The target is a putative acetyltransferase from Paraburkholderia.

Target sequence: MNASGVSYQVVSPADQDAYKQFMTDLFDEELETLPDRLATVSDQQWAEFIKRRAGEHSVLYVARHEGRLVGGGGVGRIEQPSREHTVGLALNVAREYRGQGIGRALLVHTLLWAARAPSVERIELEVTANNASAIHLYQSVGFVVEGVKRDAFKKGERLIDLVQMAITGHDVRLPKC

Starting minibinder sequence: EERRRLRVALRLNAIAAILDYAENNGDSDKDIFSEAFDFLYDLLSEARKSGDEEDRERVMRYARRLKRIFEAWRRQ

This is the structural model for those sequences.
């Protein structure tokens, strides 16, 4: 779970500029699985995002290597009536750090947090259908495919399906004893 | 009542993911083991209060597996 020299912490207000830079750099990598560009937001909006992701109903973990943010992952509560029992999950890892278990570590930290949160009864995510490694990772920790939104993600001129996945109380995974 | 069982199931899924990862990868992240032990202890307390023997047995299986992994890891 721990790649050499990588540490994991919940994001803090002091991380605002570093997290903004991490996300900017991630989008500059032109990844097939990310939107074409990062939405432009003000410094105040970044500060509010970070503040919200250290609350009772949401969390963001950051992965740090040699002082640099190299990954981020967490959950946010869906702020809609009748859906506030649900959190949405997202993970991102810098290209140079993929394949080293950082995404799995961020996922495990996030699941631990969610398991202690009394209001969380459903964790859901969407992932582009061409992201086989992410789908496999999510299935390995108990996420189940619930559906496919056809042509729901546009990258350049290509239309890609979004796969909907979730963990609920119906998806209990028991280890072999 | 049904919501409480769903929340227990979500928590057990998270623990199962931790156990699978720790057992297969030999991870040295001590904070995750400490959190897993604390989480299992809390779940045992909840299962004992509710009297749900099925939940208690599930939690005990996880606890025994985590203990075996931790003992193997500690020797390094």
């Amino acid at each position: 779970m721990n790649a050499s020299g990588v540490s994991y912490q919940v994001v803090s207000p002091a991380d605002q500029d570093a997290y903004k830079q991490f996300m900017t750099d991630l989008f500059d990598e032109e990844l097939e699985t990310l939107p074409d560009r990062l939405a432009t937001v003000s410094d105040q909006q970044w500060a509010e995002f970070i503040k919200r992701r250290a609350g009772e109903h949401s969390v963001l973990y950051v992965a740090r290597h040699e002082g640099r943010l190299v990954g981020g992952g967490g959950v946010g509560r869906i702020e809609q009536p009748s859906r506030e029992h649900t959190v949405g999950l997202a993970l991102n890892v810098a290209r140079e750090y993929r394949g080293q278990g950082i995404g799995r570590a961020l996922l495990v930290h996030t699941l631990l947090w969610a398991a202690r949160a009394p209001s969380v009864e459903r964790i859901e995510l969407e992932v582009t259908a061409n992201n086989a490694s992410a789908i496999h990772l999510y299935q390995s920790v108990g996420f189940v495919v619930e559906g496919v939104k056809r042509d729901a993600f546009k990258k350049g001129e290509r239309l890609i399906d979004l796969v909907q996945m979730a963990i609920t109380g119906h998806d209990v995974r028991l280890p072999k004893c | 009542e049904e919501r409480r069982r769903l929340r227990v199931a979500l928590r057990l899924n998270a623990i199962a993911a931790i156990l699978d990862y720790a057992e297969n990868n030999g991870d040295s992240d001590k904070d995750i083991f400490s959190e897993a032990f604390d989480f299992l202890y809390d779940l045992l307390s909840e299962a004992r209060k509710s009297g749900d023997e099925e939940d208690r047995e599930r939690v005990m299986r996880y606890a025994r597996r985590l203990k075996r992994i931790f003992e193997a890891w500690r020797r390094q």

All structures and binding outcomes here are computed predictions, with no measurements behind them.

Problem: The starting design is the first reference. Is Arg7Gln+Glu35Lys, in binder helices 1 and 2, a predicted improvement or a regression?

Solution: Neither; it performs on par and is set aside. One mutation removes a positive charge and the other reverses a negative one. Neither design can be placed reliably on the target, so there are no contacts to compare.

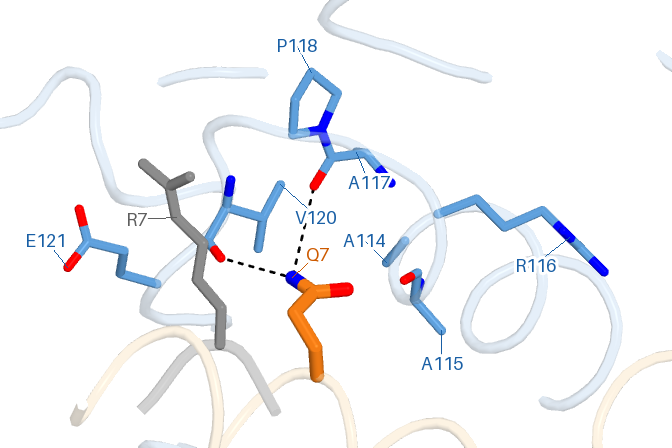
Arg7Gln near target Arg116, Pro118 and Glu121, with the old side chain gray, the new one orange and target residues blue. These views use one predicted model apiece and draw its polar contacts as dashes; a bond that most other predictions lack is treated as absent in the text.

Problem: Would Asp20Lys, in helix 1, leave the design binding any differently from the reference?

Solution: Yes, more weakly, by prediction, so Asp20 stays. A short acidic side chain becomes long and basic, but with both poses uncertain, the loss cannot be traced to a contact.

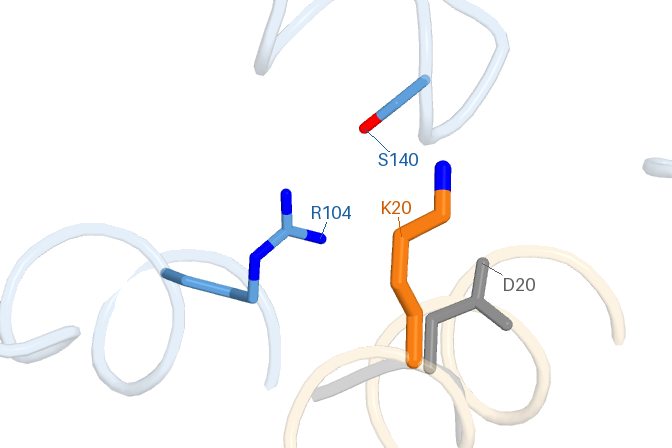
Asp20Lys near target Arg104 and Ser140, with the old binder laid onto the new pose.

Problem: What would you expect from Tyr62Thr, in binder helix 3?

Solution: Expect roughly unchanged binding. Threonine keeps a hydroxyl group and gives up the aromatic ring. The binder still has no settled position, and the reference stands.

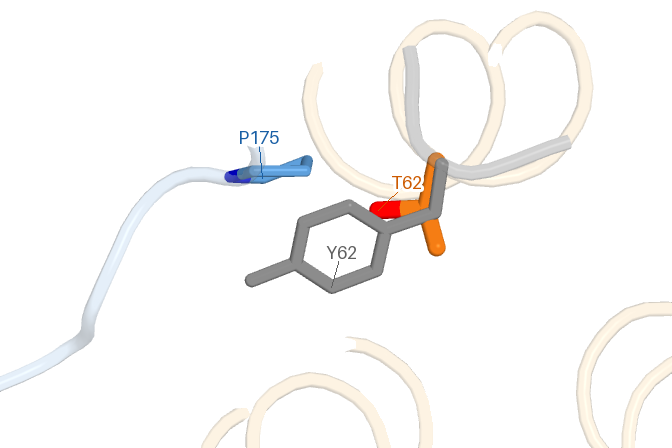
Tyr62Thr near target Pro175, with the old binder superimposed on the new pose.

Problem: After Arg65Val, also in helix 3, how well does the design bind?

Solution: About as well as before, the prediction says. Trading a long, charged side chain for a small hydrophobic one yields no dependable pose, and the mutation is dropped.

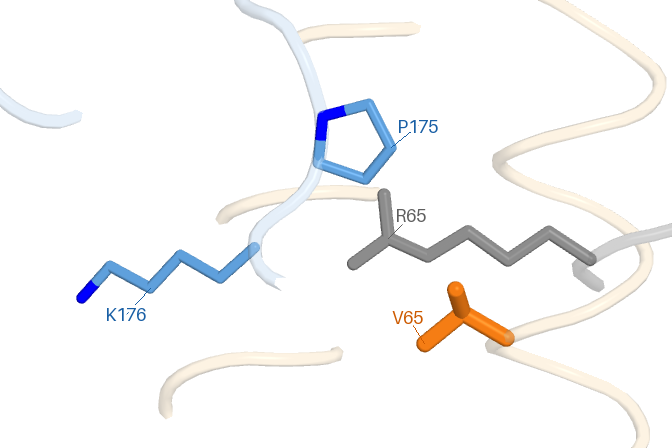
Arg65Val near target Pro175 and Lys176.

Problem: Will the target be bound less tightly after Glu35Phe+Asp42Trp, both in binder helix 2?

Solution: Yes, less tightly, as modelled, and both acids are retained. Large aromatic side chains can anchor an interface when they have a surface to fit, but no clear interface emerges here.

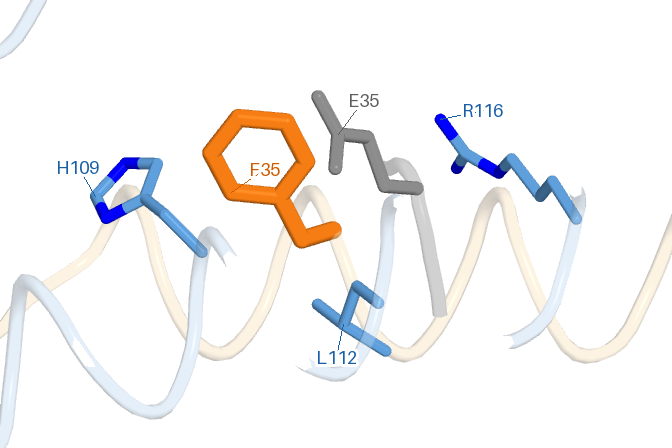
Glu35Phe near target His109, Leu112 and Arg116.

Problem: Is Asp27Arg+Tyr62Ile, in binder helices 1 and 3, an improvement or a regression?

Solution: A predicted regression, so the reference stays. A charge reversal accompanies a swap from an aromatic to a branched side chain. Without a reliable pose or either single mutant, the cause remains open.

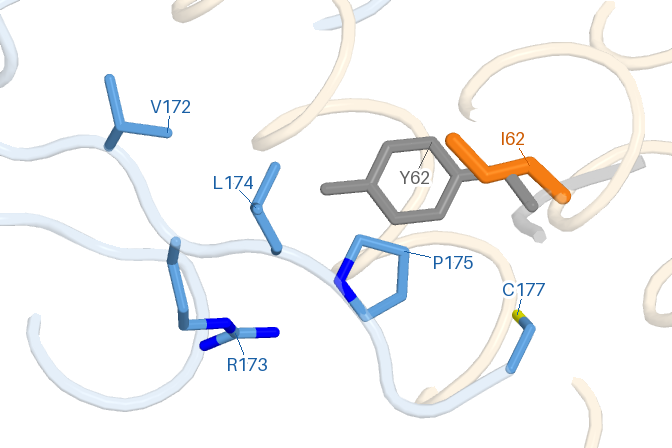
Tyr62Ile near target Leu174, Pro175 and Cys177.

Problem: Would Leu19Glu+Ile32Ala, in binder helices 1 and 2, change binding?

Solution: Yes, it is computed to weaken, and the mutant is discarded. Both mutations remove hydrophobic bulk, which might cost packing within the binder or against the target, though the poses are too uncertain to tell.

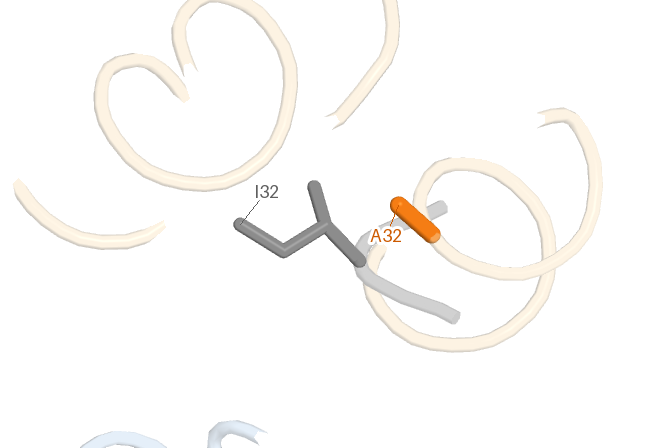
Ile32Ala, with the old binder laid onto the new pose and no target residue close enough to draw.

Problem: What would you expect from Asn13Thr+Tyr62Leu, in binder helices 1 and 3?

Solution: Expect weaker binding; neither mutation is kept. An amide gives way to a branched alcohol, and an aromatic ring to an aliphatic chain. No trustworthy contacts are available to explain the decline.

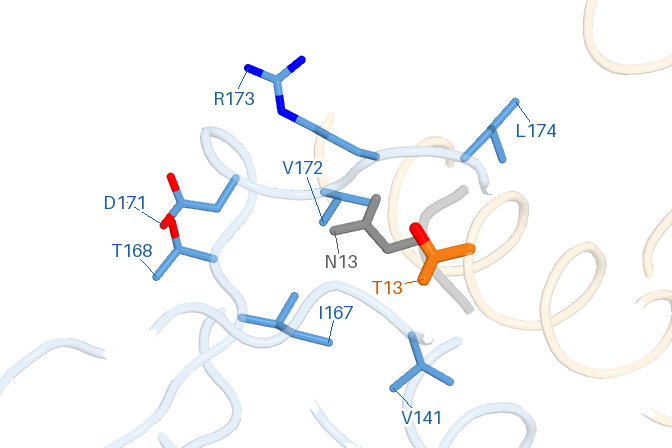
Asn13Thr near target Val141, Ile167, Val172 and Leu174.

Problem: After Ala14Ile, in helix 1, how well does the design bind?

Solution: Far better than before, by prediction, and this mutant becomes the reference. With alanine the binder had no well-defined position; now it has one, with Ile14 resting against target Leu111. The larger hydrophobic side chain probably fills space beside the target helix that a methyl group cannot reach, helping to seat the whole binder.

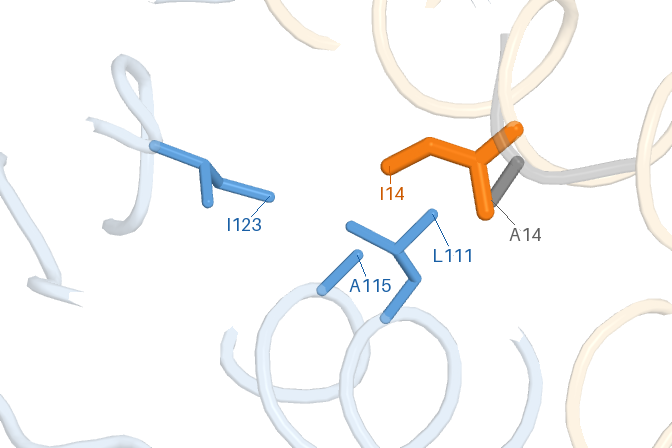
Ala14Ile near target Leu111, Ala115 and Ile123.

Problem: Will the target be bound less tightly after Ile18Val+Phe39Leu, in binder helices 1 and 2?

Solution: No, more tightly, as modelled, and both mutations join the reference. Val18 keeps isoleucine's contacts with target Val108 and Leu112. Leu39 lies against target Ala115 and Arg116, as phenylalanine did, but loses Leu112 in this model.

Elsewhere, binder Ile32 gains contact with target His109 and binder Asp38 forms a salt bridge with target Arg116, while binder Glu35 loses its hydrogen bond to His109. Smaller hydrophobic side chains may let the helices settle together better, although neither mutation can be credited alone.

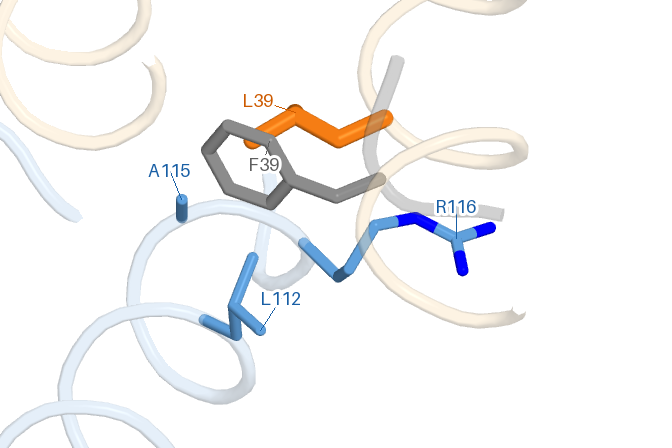
Phe39Leu near target Leu112, Ala115 and Arg116.

Problem: Is Arg11Phe+Glu35Ser, in binder helices 1 and 2, an improvement or a regression?

Solution: A regression in predicted binding, so the reference holds. Arg11 hydrogen-bonds to the target backbone at Ala115, Ala117 and Val120, whereas phenylalanine keeps only the packing against Ala115. Ser35 still meets target Leu112 but lacks glutamate's salt bridge to Arg116, and binder Ala9 loses contact with target Gly169.

The missing backbone bonds are a plausible cause, since arginine suits the carbonyl groups exposed where a helix ends. This pair does not separate the two mutations, however.

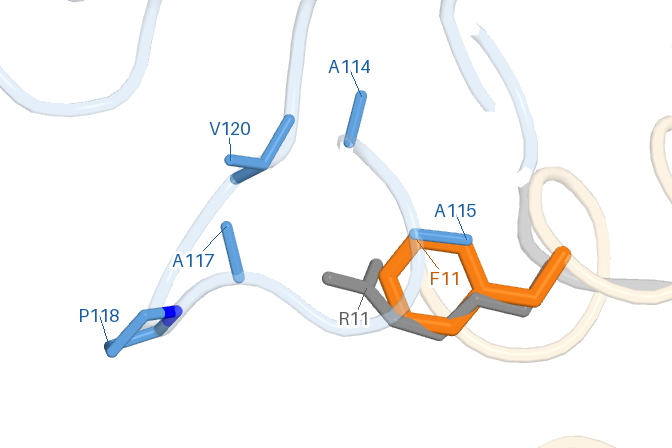
Arg11Phe near target Ala115, Ala117 and Val120.

Problem: Would Leu10His, in helix 1, leave the design binding any differently?

Solution: Yes, far more weakly, according to the prediction, so Leu10 stays. Leucine nestles against target Glu121, Ile167 and Thr168. Histidine exchanges Glu121 for Ile123, and neighbouring binder Arg11 loses its bonds to the backbone of target Ala117 and Val120. A likely difficulty is burying a polar ring beside two isoleucines, whose side chains offer it no hydrogen-bond partners.

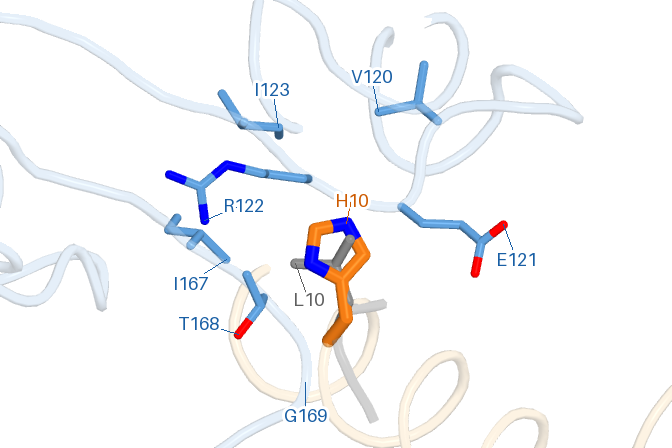
Leu10His near target Glu121, Ile123, Ile167 and Thr168.

Problem: What would you expect from Asn13Gln+Asp27Leu, both in binder helix 1?

Solution: Expect much the same binding, and the reference is unchanged. Gln13 preserves asparagine's contact with target Val172 and adds a hydrogen bond to the backbone of Val141. Leu27 gives up aspartate's contact with target Asn2 and finds no steady partner, while binder Arg58 gains contact with target Leu174. These changes may cancel, or each may matter little.

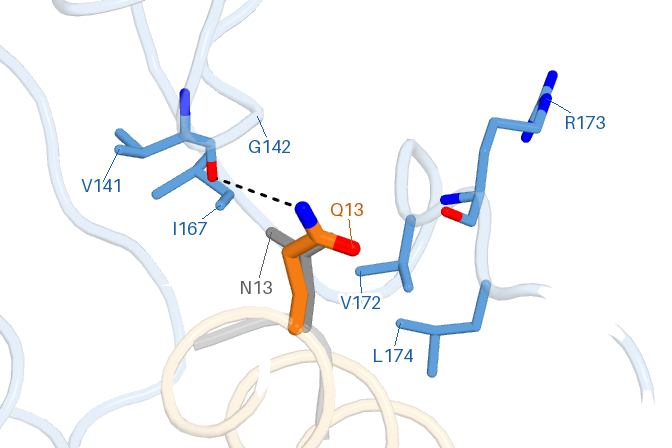
Asn13Gln near target Val141, Ile167, Val172 and Leu174.

Problem: After Asn13Lys+Glu35Gly, in helices 1 and 2, how well does the design bind?

Solution: Better than before, as computed, making this the new reference. Where asparagine touched target Val172, Lys13 lies along Ile167 and Leu174 and hydrogen-bonds to the backbone of Thr168 and His170. Gly35 only grazes target Leu112 and Arg116, giving up glutamate's packing and salt bridge. Binder Asp29 also gains contact with target Tyr8.

Lysine seems well suited here, with a hydrocarbon stem for the hydrophobic residues and an amino tip for the loop backbone. Its contribution is not isolated from glycine's, but the Glu35 salt bridge appears dispensable in this combination.

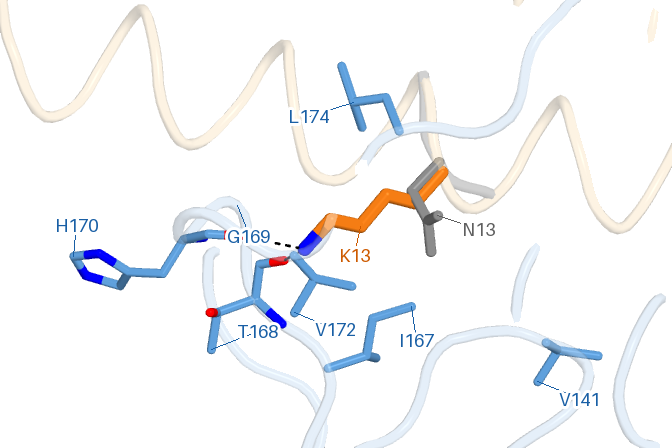
Asn13Lys near target Ile167, Thr168, His170 and Leu174.

Problem: Will the target be bound less tightly after Leu10Phe+Ala36Ser, in binder helices 1 and 2?

Solution: No, about equally tightly, by prediction, and the pair is not adopted. Phe10 retains leucine's contacts and adds target Val120 and Ile123. Ser36, like alanine, only brushes target Leu112. Binder Asp27 gains contact with target Asn2, but binder Arg7 loses its salt bridge to Glu121, and binder Arg11 its bonds to Ala117 and Val120.

Extra packing may offset these losses. Histidine at position 10 disturbed the same Arg11 bonds and fared far worse, which suggests that its polarity was the greater problem.

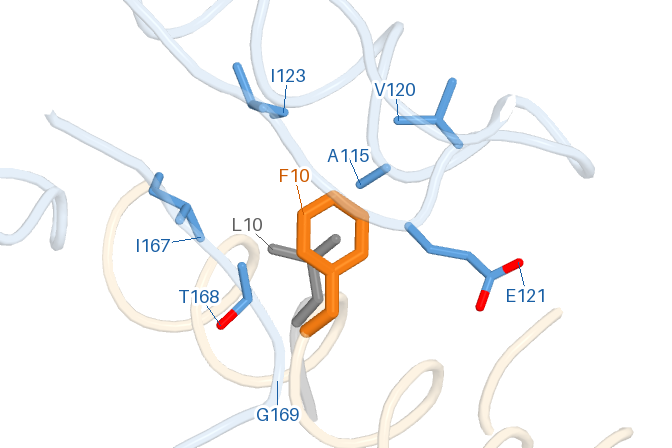
Leu10Phe near target Val120, Glu121, Ile123 and Ile167.

Problem: Is Leu10Ser, in binder helix 1, an improvement or a regression?

Solution: A predicted regression, and leucine is retained. Serine reaches only target Thr168, losing Glu121 and Ile167. Binder Arg7 also loses its packing and salt bridge with Glu121, and binder Ala9 its contact with target Gly169. A small polar side chain probably leaves this site underfilled and loosens its neighbours.

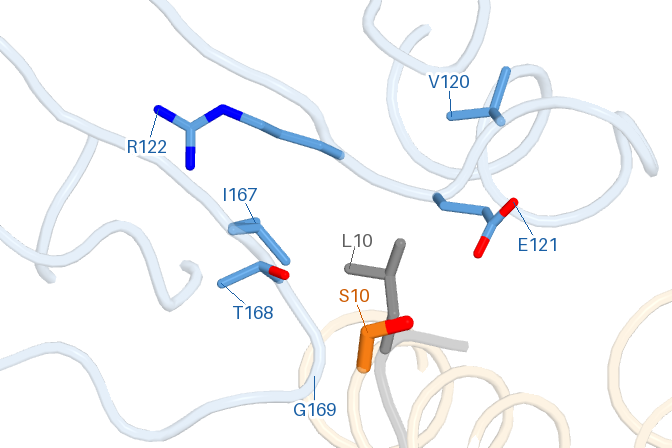
Leu10Ser near target Glu121, Ile167, Thr168 and Gly169.

The best design overall is Asn13Lys+Ala14Ile+Ile18Val+Glu35Gly+Phe39Leu. It has a confidently modelled interface and is predicted to bind far better than the start.

Final sequence: EERRRLRVALRLKIIAAVLDYAENNGDSDKDIFSGAFDLLYDLLSEARKSGDEEDRERVMRYARRLKRIFEAWRRQ

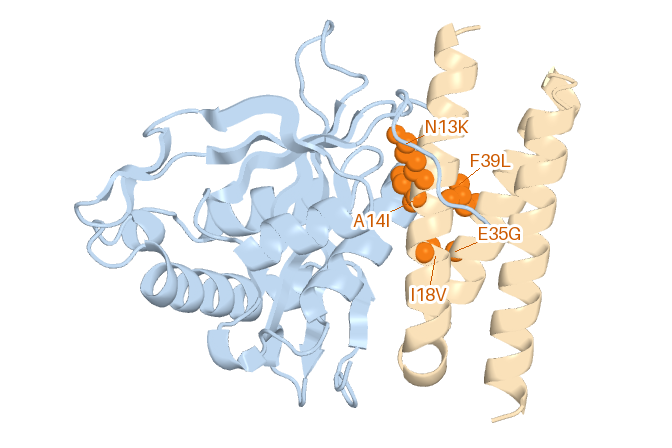
The whole final complex, with the target pale blue, the binder pale orange and side chains that differ from the start as orange spheres.

The predictions favor a binder that lays hydrophobic side chains along the target helix bearing Val108, Leu111, Leu112 and Ala115. Isoleucine at binder position 14 has the clearest support, since it brings a large gain on its own. Binder Val18, Tyr21, Ile32 and Leu39 extend this surface, with Leu39 touching Leu112 again in the final model. Valine and leucine, as a pair, are preferred over the bulkier originals at 18 and 39.

Beside target Ile167, binder position 10 is best given a sizeable nonpolar side chain: leucine serves, and phenylalanine appears tolerated. Long, basic side chains are favored at 11 and 13, where arginine and lysine reach the target backbone, although that evidence comes from paired mutations. In the final model, binder Arg3 and Arg7 also form salt bridges with target Glu121, and binder Asp38 and Asp42 with target Arg116; their individual worth is untested in this pose.

The predictions argue against alanine at 14 and against serine or, above all, histidine at 10. More tentatively, they discourage replacing Arg11 with a side chain that cannot donate hydrogen bonds.